How can a small protein grip a surface where greasy leucines alternate with charged glutamates and arginines, alongside exposed backbone that needs hydrogen-bond partners? That is the problem posed by this site on a blue light sensor protein from Stenotrophomonas.

The target sequence: MPLRAIAYASEAIPGLSMDHVDDLSRGAARFNLEAGVTGVLLYDGHRFLQYIEGPEDSINVVYSRILGARSHCELLELGRGRVSGRFFPYWSMRLLWTDPADIRSVARGNWSGLSRGGALRQLGQVVAPHLA

The starting minibinder: NEEPLYLYPYLLENGGNAKMIIQLKNEEGEIVFRAALPLETDNTFDEAFRRLMRTIRTGSPAQQRRYGRFFRENRGEFERLYFRVLAELRRLRQ

Computed backbone of the complex, before any changes:
């Protein structure tokens, strides 16, 4: 099955509580599980960065929901394309609370072609401590 | 590698939550840039333009140069299309 991936960064709306972000993440995880989508969501209290991967139709549906979501604004799509395998097969959606510098660094990385040596490697480095 | 880019903004309206989706396509028809900005009936173009430029600055240096340049050089076209999208939102809200 061909896999697609999309990454984006966005600004959270003012006033999102920790409980609201957790609820949004759990809802996304339930939906993404049914859609066969895996990925991670970084949050630093002000900005989101998300990477999702899965079958093309599923990715299109999930991303349409992301674009229309009320929880964030000022979205920039960082990259999209084909991937040869899942980078985060373990989670339908894993929320990670990170430093602003992590999101800034990953967002500014090289997303071209979804190369595993570019921004995806940087993202993997941010995620790695949470795998242990 | 500054091939021509073509601007395609549109309104995404969902239950009173309105956004402008801003896309650029290359000559092959591929979407090479996409951003989403909040849209309210009282927004000004200058505010929308500043928000877009701020959004672009969160991306890679290459994206900032390529897309920042595009929108600065094509500000007039973006403004014209922005008002078409805004007019559509105003009709939906009235």
């Amino acid at each position: 099955m061909p896999l697609r991936a999309i990454a984006y960064a966005s600004e959270a709306i003012p006033g999102l509580s920790m409980d609201h972000v957790d609820d949004l993440s759990r809802g996304a995880a339930r939906f993404n599980l049914e859609a066969g989508v895996t990925g991670v969501l970084l949050y630093d209290g002000h900005r989101f960065l998300q990477y999702i991967e899965g079958p093309e139709d599923s990715i299109n549906v999930v991303y349409s929901r992301i674009l229309g979501a009320r929880s964030h604004c000022e979205l920039l799509e960082l990259g999209r394309g084909r991937v040869s395998g899942r980078f985060f097969p373990y989670w339908s959606m894993r929320l990670l609370w990170t430093d602003p510098a992590d999101i800034r660094s990953v967002a500014r990385g090289n997303w071209s072609g979804l190369s595993r040596g570019g921004a995806l490697r940087q993202l993997g480095q941010v995620v790695a401590p949470h795998l242990a | 590698n500054e091939e021509p880019l073509y601007l395609y903004p549109y309104l995404l309206e969902n239950g009173g939550n309105a956004k402008m989706i801003i896309q650029l396509k290359n000559e092959e028809g591929e979407i090479v840039f996409r951003a989403a900005l909040p849209l309210e009936t009282d927004n000004t173009f200058d505010e929308a333009f500043r928000r877009l430029m701020r959004t672009i600055r969160t991306g890679s240096p290459a994206q900032q140069r390529r897309y920042g340049r595009f929108f600065r050089e094509n500000r007039g076209e973006f403004e014209r299309l922005y008002f078409r999208v805004l007019a559509e939102l105003r009709r939906l809200r009235q």

Every structure here is modelled, and every effect on binding comes from a computed assessment of the interface, not from an experiment.

The binder lays its third strand along target E74 to E77, while its first two strands meet target L67 to H72 and its helices reach toward target R47, L76 and R108. Mutations are always in the binder. Each mutant is compared with the working design, the best so far, which is initially the starting sequence.

Binder L12 rests against target L67, and I56 grazes target L76. With L to M at position 12 and I to V at position 56, would binding suffer?

Prediction: Yes, it would. M12 still meets L67 and V56 still grazes L76, so the contacts do not explain the loss. Both mutations are dropped.

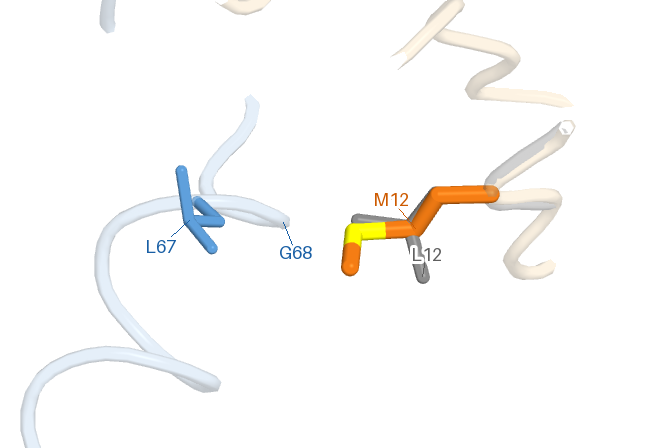
L to M at position 12 near target L67 and G68, with the old side chain gray, the new one orange and target residues blue. These views use one predicted model apiece and draw its polar contacts as dashes; the text follows the consensus of the predictions, so the two can differ.

In the third strand, F33 lies against target L76, and A36 forms backbone hydrogen bonds with target E74 and L75. Are F to Y at position 33 and A to W at position 36 a gain, a loss or a wash?

Prediction: A large loss, and the model cannot place the binder reliably. Tryptophan may crowd the paired strands, or tyrosine's hydroxyl may suit the leucine poorly.

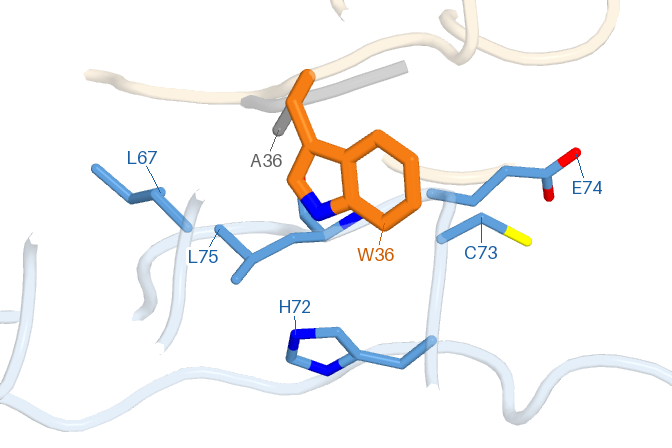
A to W at position 36, laid onto the earlier design's pose, near target L67 and H72 to L75.

I56, in the first helix, only brushes target L76. How does I to G at position 56 look for binding?

Prediction: Very poor, with no dependable bound structure. So small a contact is unlikely to account for this. Glycine may instead loosen the helix or its packing within the binder.

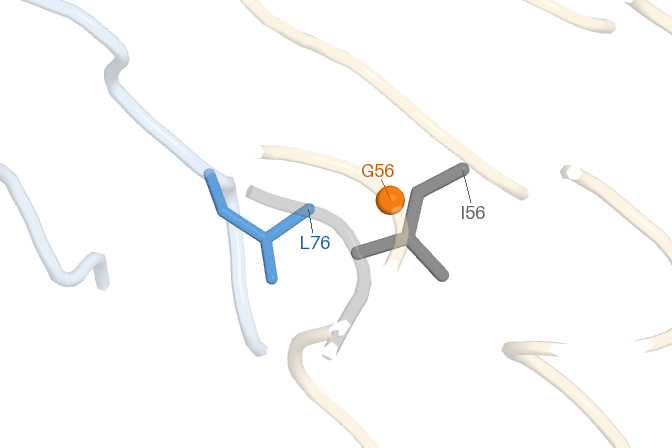
I to G at position 56 near target L76.

N17, in the second strand, hydrogen-bonds to the backbone of target G68 and leans on target R70. Gain, loss or no change from N to V at position 17?

Prediction: Gain, and the mutation joins the working design. Valine keeps the R70 contact and gives up the hydrogen bond, which appears dispensable. The contacts alone do not account for the improvement.

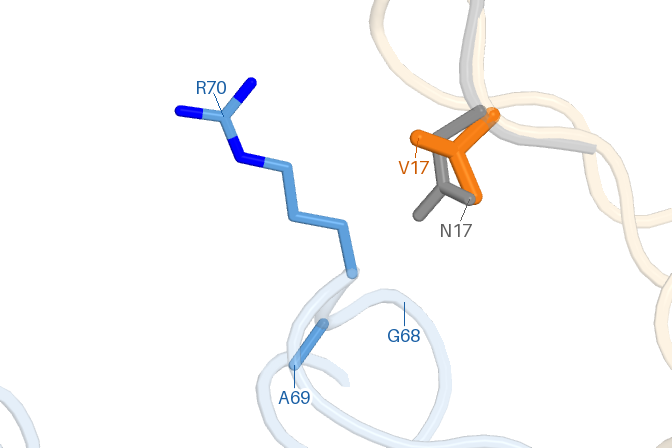
N to V at position 17 near target G68, A69 and R70.

K19 hydrogen-bonds to the backbone of target L67, A69 and H72 and also touches L67, while A35 skims target L75. Which way do K to M at position 19 and A to N at position 35 shift affinity?

Prediction: Sharply downward, leaving the pose uncertain. Methionine lacks the ammonium group that lysine offers to backbone carbonyls, a plausible cause, although N35 could also disturb its strand.

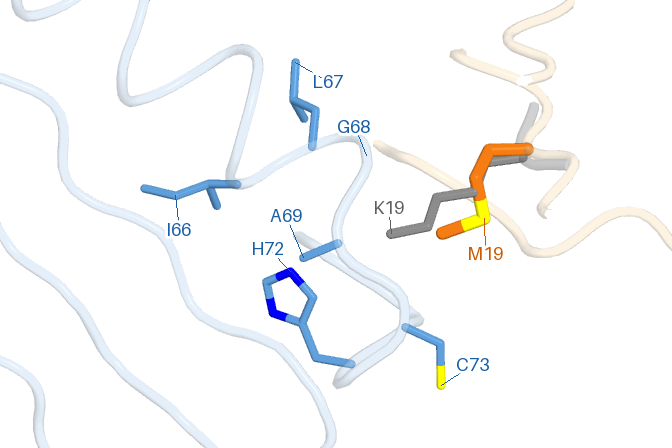
K to M at position 19, laid onto the earlier design's pose, near target I66 to A69, H72 and C73.

A36 pairs through its backbone with target E74 and L75. If A to I at position 36 were made alone, would binding suffer?

Prediction: Yes. Isoleucine keeps the pairing and adds contact with target L67 and L75, but binder K19 shifts its packing from L67 to target C73, and binder L37 leaves E74. The extra bulk seems to displace its neighbors, so more contact at one position need not help.

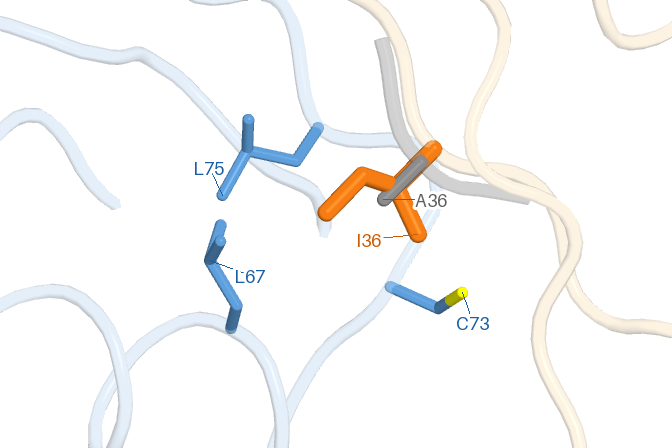
A to I at position 36 near target L67, C73 and L75.

L12 touches target L67, and V17 touches target R70. A quick check on L to W at position 12 with V to P at position 17: gain, loss or wash?

Prediction: A heavy loss, even though both contacts survive. Proline lacks a backbone NH and may distort the strand, while tryptophan may be too large. The pair does not reveal which matters more.

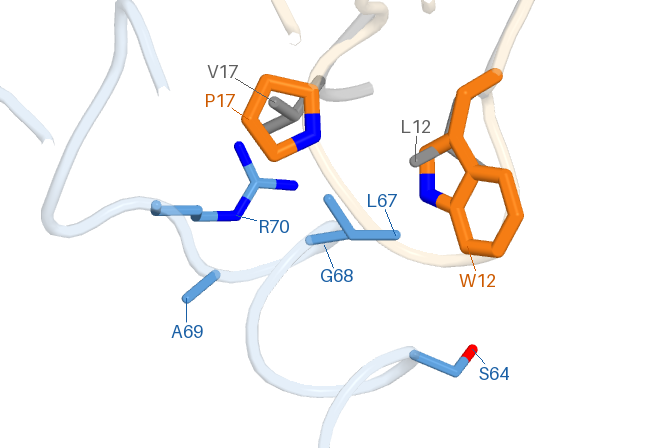
L to W at position 12 and V to P at position 17 near target S64 and L67 to R70.

T58 lightly touches target L76, A107 and R108, and binder Q63 hydrogen-bonds to the backbone of target L78. How do T to I at position 58 and Q to M at position 63 look?

Prediction: Promising; binding improves, and both enter the working design. I58 settles against target R47, and M63 trades the hydrogen bond for contact with L76. Nonpolar packing here probably outweighs what is lost, including binder K19's packing with target L67 and R51's with target E74. Neither mutation can take the credit alone.

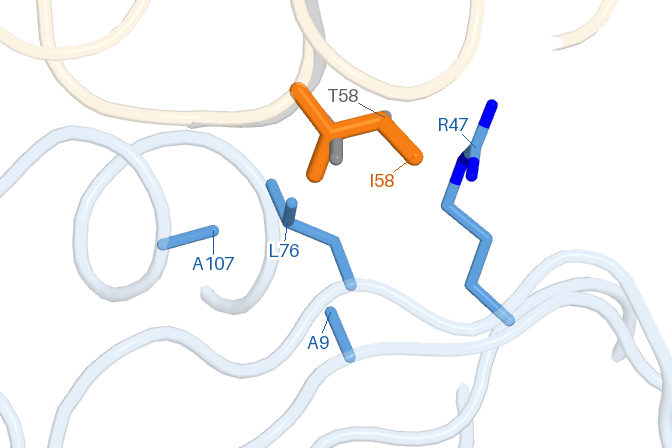
T to I at position 58 near target A9, R47, L76 and A107.

N14 hydrogen-bonds to the backbone of target G68, and L37 rests on target E74. Gain, loss or no change from N to Q at position 14 and L to F at position 37?

Prediction: Essentially no change, so neither is kept. Q14 merely brushes G68, F37 retains E74, and binder A36 gains contact with target L75. Small gains and losses may cancel.

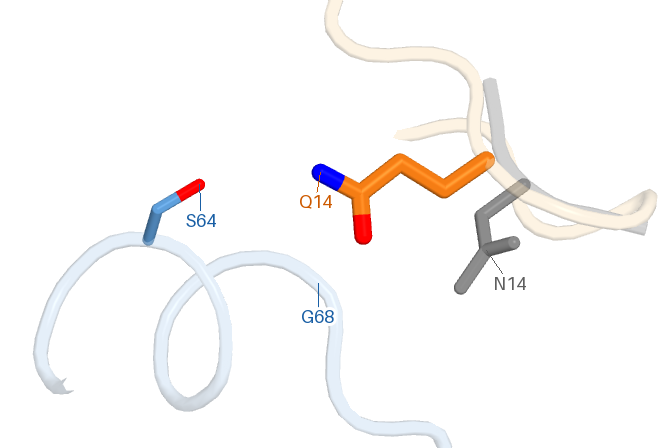
N to Q at position 14 near target S64 and G68.

L12 sits against target L67. In which direction does L to A at position 12 move affinity?

Prediction: Downward. Alanine makes no lasting contact with the target, probably because it is too short to cover L67. This single mutation suggests that the meeting of the leucines is useful.

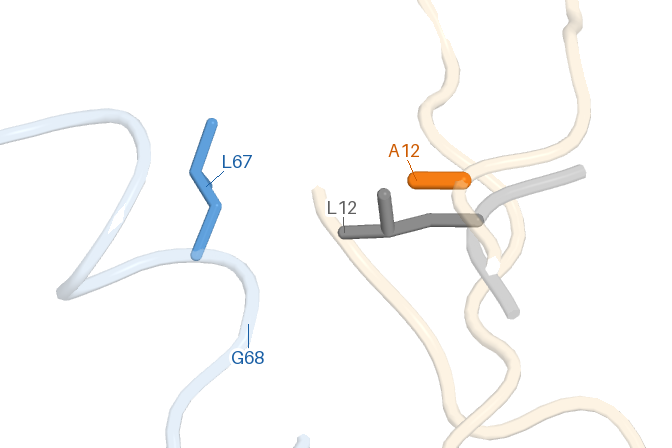
L to A at position 12 near target L67 and G68.

Q64, in the second helix, just reaches target R108. Would binding suffer from Q to Y at position 64?

Prediction: Yes. Tyrosine finds no stable partner on the target. Binder P61 gains target R108, but I58 loses target R47, and T55 moves from target L76 to E74. The ring may act indirectly, by shifting the helices.

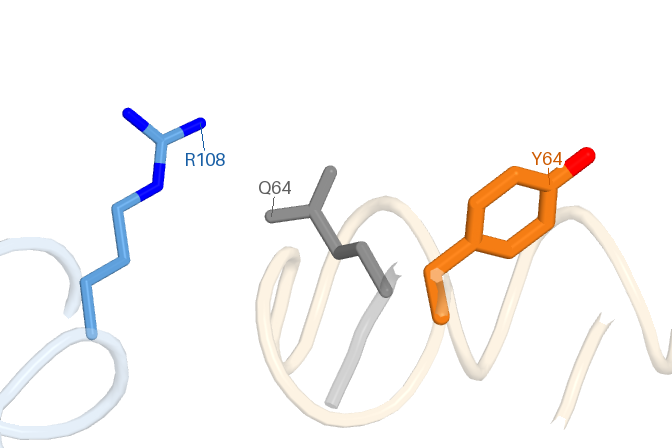
Q to Y at position 64 near target R108.

K19 hydrogen-bonds to the target backbone at L67, A69 and H72. R34 touches target Y63, pairs with target E77 through both backbone and salt bridge, and lies near the like charge of target R80. Are K to H at position 19 and R to Y at position 34 a gain, a loss or a wash?

Prediction: A large loss. Y34 keeps the backbone pairing and lies against target L67, L75 and E77, but H19 only grazes L67, and binder N14 loses its bond to target G68. Losing lysine's hydrogen bonds is a likely cause, though K19 is again not changed alone.

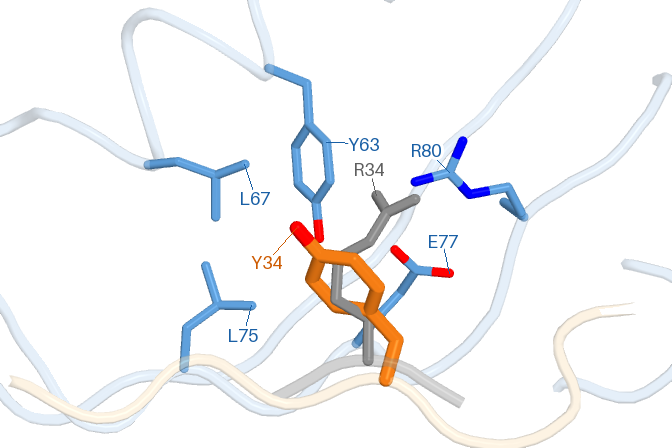
R to Y at position 34 near target Y63, L67, L75, E77 and R80.

I58 presses against target R47, and Q64 skims target R108. How do I to V at position 58 and Q to E at position 64 look?

Prediction: Unremarkable, with binding about level, and neither is adopted. V58 makes only glancing contacts, E64 forms no steady salt bridge, and binder P61 picks up R108. Close contact with R47 may therefore not be essential.

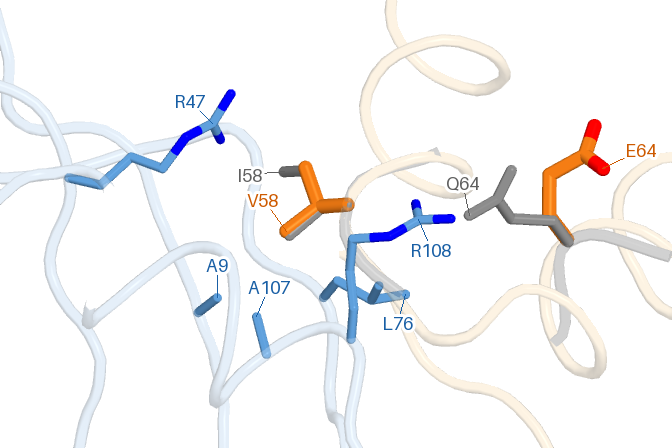
I to V at position 58 and Q to E at position 64 near target A9, R47, L76, A107 and R108.

R54 forms a salt bridge with target E74, and T55 touches target L76. Gain, loss or no change from R to K at position 54 and T to R at position 55?

Prediction: Loss. K54 lets go of the target. R55 makes salt bridges with target E11 and E74 and lies along L75 and L76, but it also approaches the positive target R47. Repulsion, the cost of burying a charge or the lost R54 bridge may outweigh the new contacts.

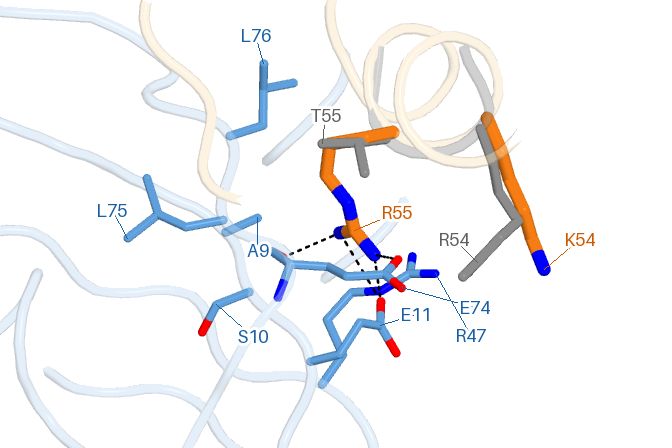
T to R at position 55 and R to K at position 54 near target A9 to E11, R47 and E74 to L76.

R34 touches target Y63 and sits between attraction to target E77 and repulsion from target R80. Which way does R to D at position 34 shift affinity?

Prediction: Neither way to any real degree, so arginine stays. Aspartate bridges to R80 but faces a like charge in E77, apparently swapping one compromise for another. The backbone pairing holds, and binder I31 gains contact with R80.

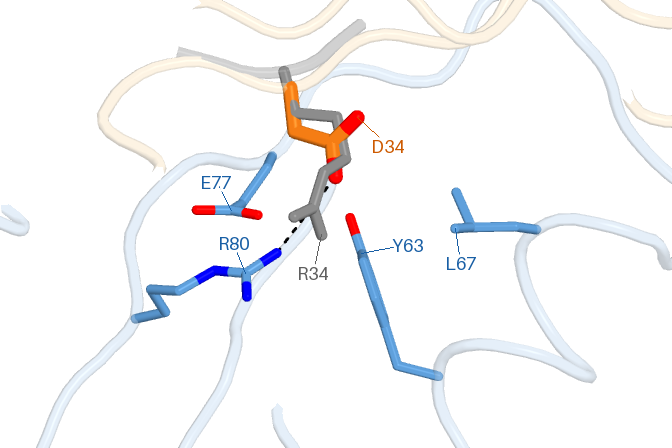
R to D at position 34 near target Y63, L67, E77 and R80.

V17 leans on target R70. If V to D at position 17 were made, would binding suffer?

Prediction: No, it would hold roughly steady, and valine remains. Aspartate touches R70 without forming a salt bridge, while binder N14 gains a backbone hydrogen bond to R70. Position 17 evidently need not be nonpolar.

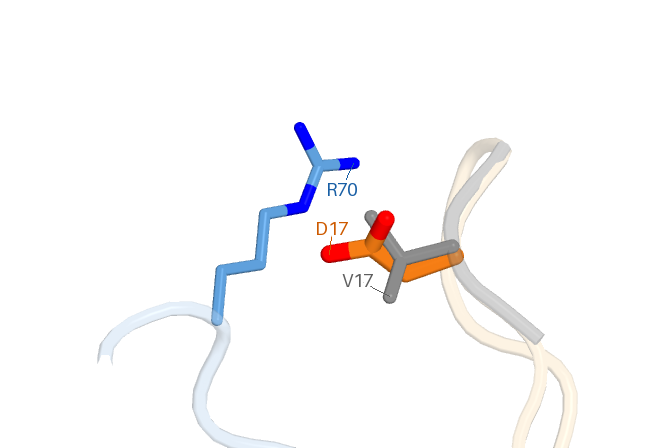
V to D at position 17 near target R70.

R34 still bridges to target E77 close to target R80, while A48, in the first helix, has no regular target contact. Are R to L at position 34 and A to V at position 48 a gain, a loss or a wash?

Prediction: Gain, and both pass into the working design. L34 keeps the backbone pairing and rests on E77, binder I31 meets R80, and V48 stays off the target. A neutral side chain may help by avoiding repulsion from either charge, but V48 could contribute from within the binder.

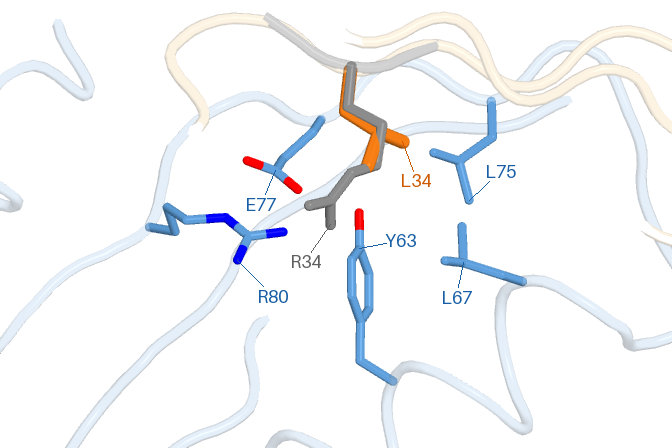
R to L at position 34 near target Y63, L67, L75, E77 and R80.

V17 contacts target R70, and R51 forms a salt bridge with target E74. How does V to D at position 17 look together with R to K at position 51?

Prediction: Much the same, so neither is retained. D17 still touches R70, and K51 preserves the bridge while resting against E74. Either positive side chain seems to serve.

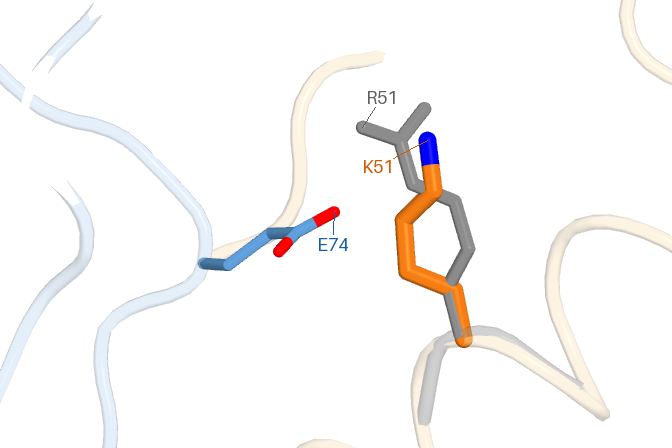
R to K at position 51 near target E74.

G15, in a loop, hydrogen-bonds through its backbone to target R70, and Q64 grazes target R108. Gain, loss or no change from G to Q at position 15 and Q to M at position 64?

Prediction: No appreciable change, and both are set aside. Q15 only brushes R70 and M64 has no persistent partner, suggesting that neither original contact carries much weight.

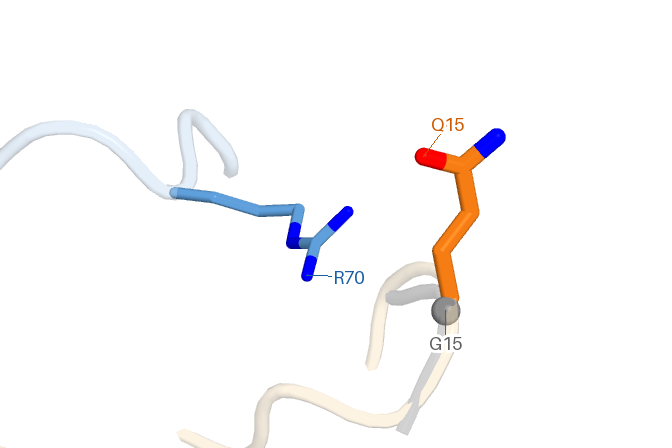
G to Q at position 15 near target R70.

The best design overall carries N to V at position 17, R to L at position 34, A to V at position 48, T to I at position 58 and Q to M at position 63. It is predicted to bind far better than the start, with a confidently modelled interface.

Its sequence: NEEPLYLYPYLLENGGVAKMIIQLKNEEGEIVFLAALPLETDNTFDEVFRRLMRTIRIGSPAMQRRYGRFFRENRGEFERLYFRVLAELRRLRQ

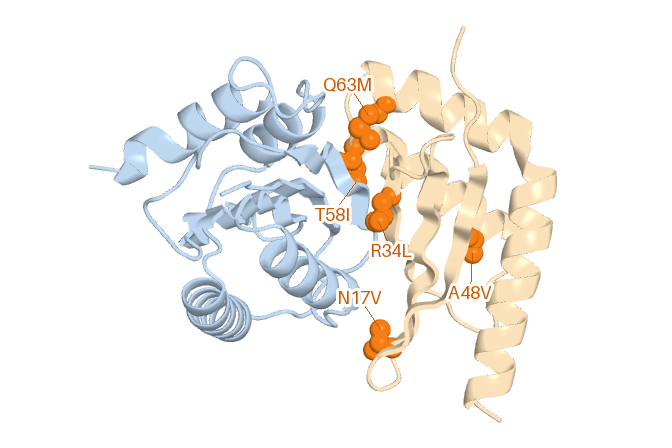
The final complex, with the target pale blue, the binder pale orange and side chains that differ from the start as orange spheres.

What does this target want from a binder? The predictions favor a strand whose backbone pairs with target E74, L75 and E77, with small alanine at binder position 36 and, tentatively, neutral leucine at 34. They favor leucine at 12 against target L67 and lysine at 19 to hydrogen-bond with the nearby backbone. Around target L76 and R47, they favor F33, T55 and nonpolar side chains at 58 and 63, supported by isoleucine at 56. Position 51 can offer arginine or lysine to target E74, and position 17 accepts valine or aspartate.

The predictions disfavor bulk at 36, alanine at 12, glycine at 56 and tyrosine at 64. Replacing K19, or placing proline at 17 or arginine at 55, also looks risky, though those mutations appear only in pairs. Across this site, preserving backbone hydrogen bonds and a close fit looks more rewarding than adding bulk or salt bridges.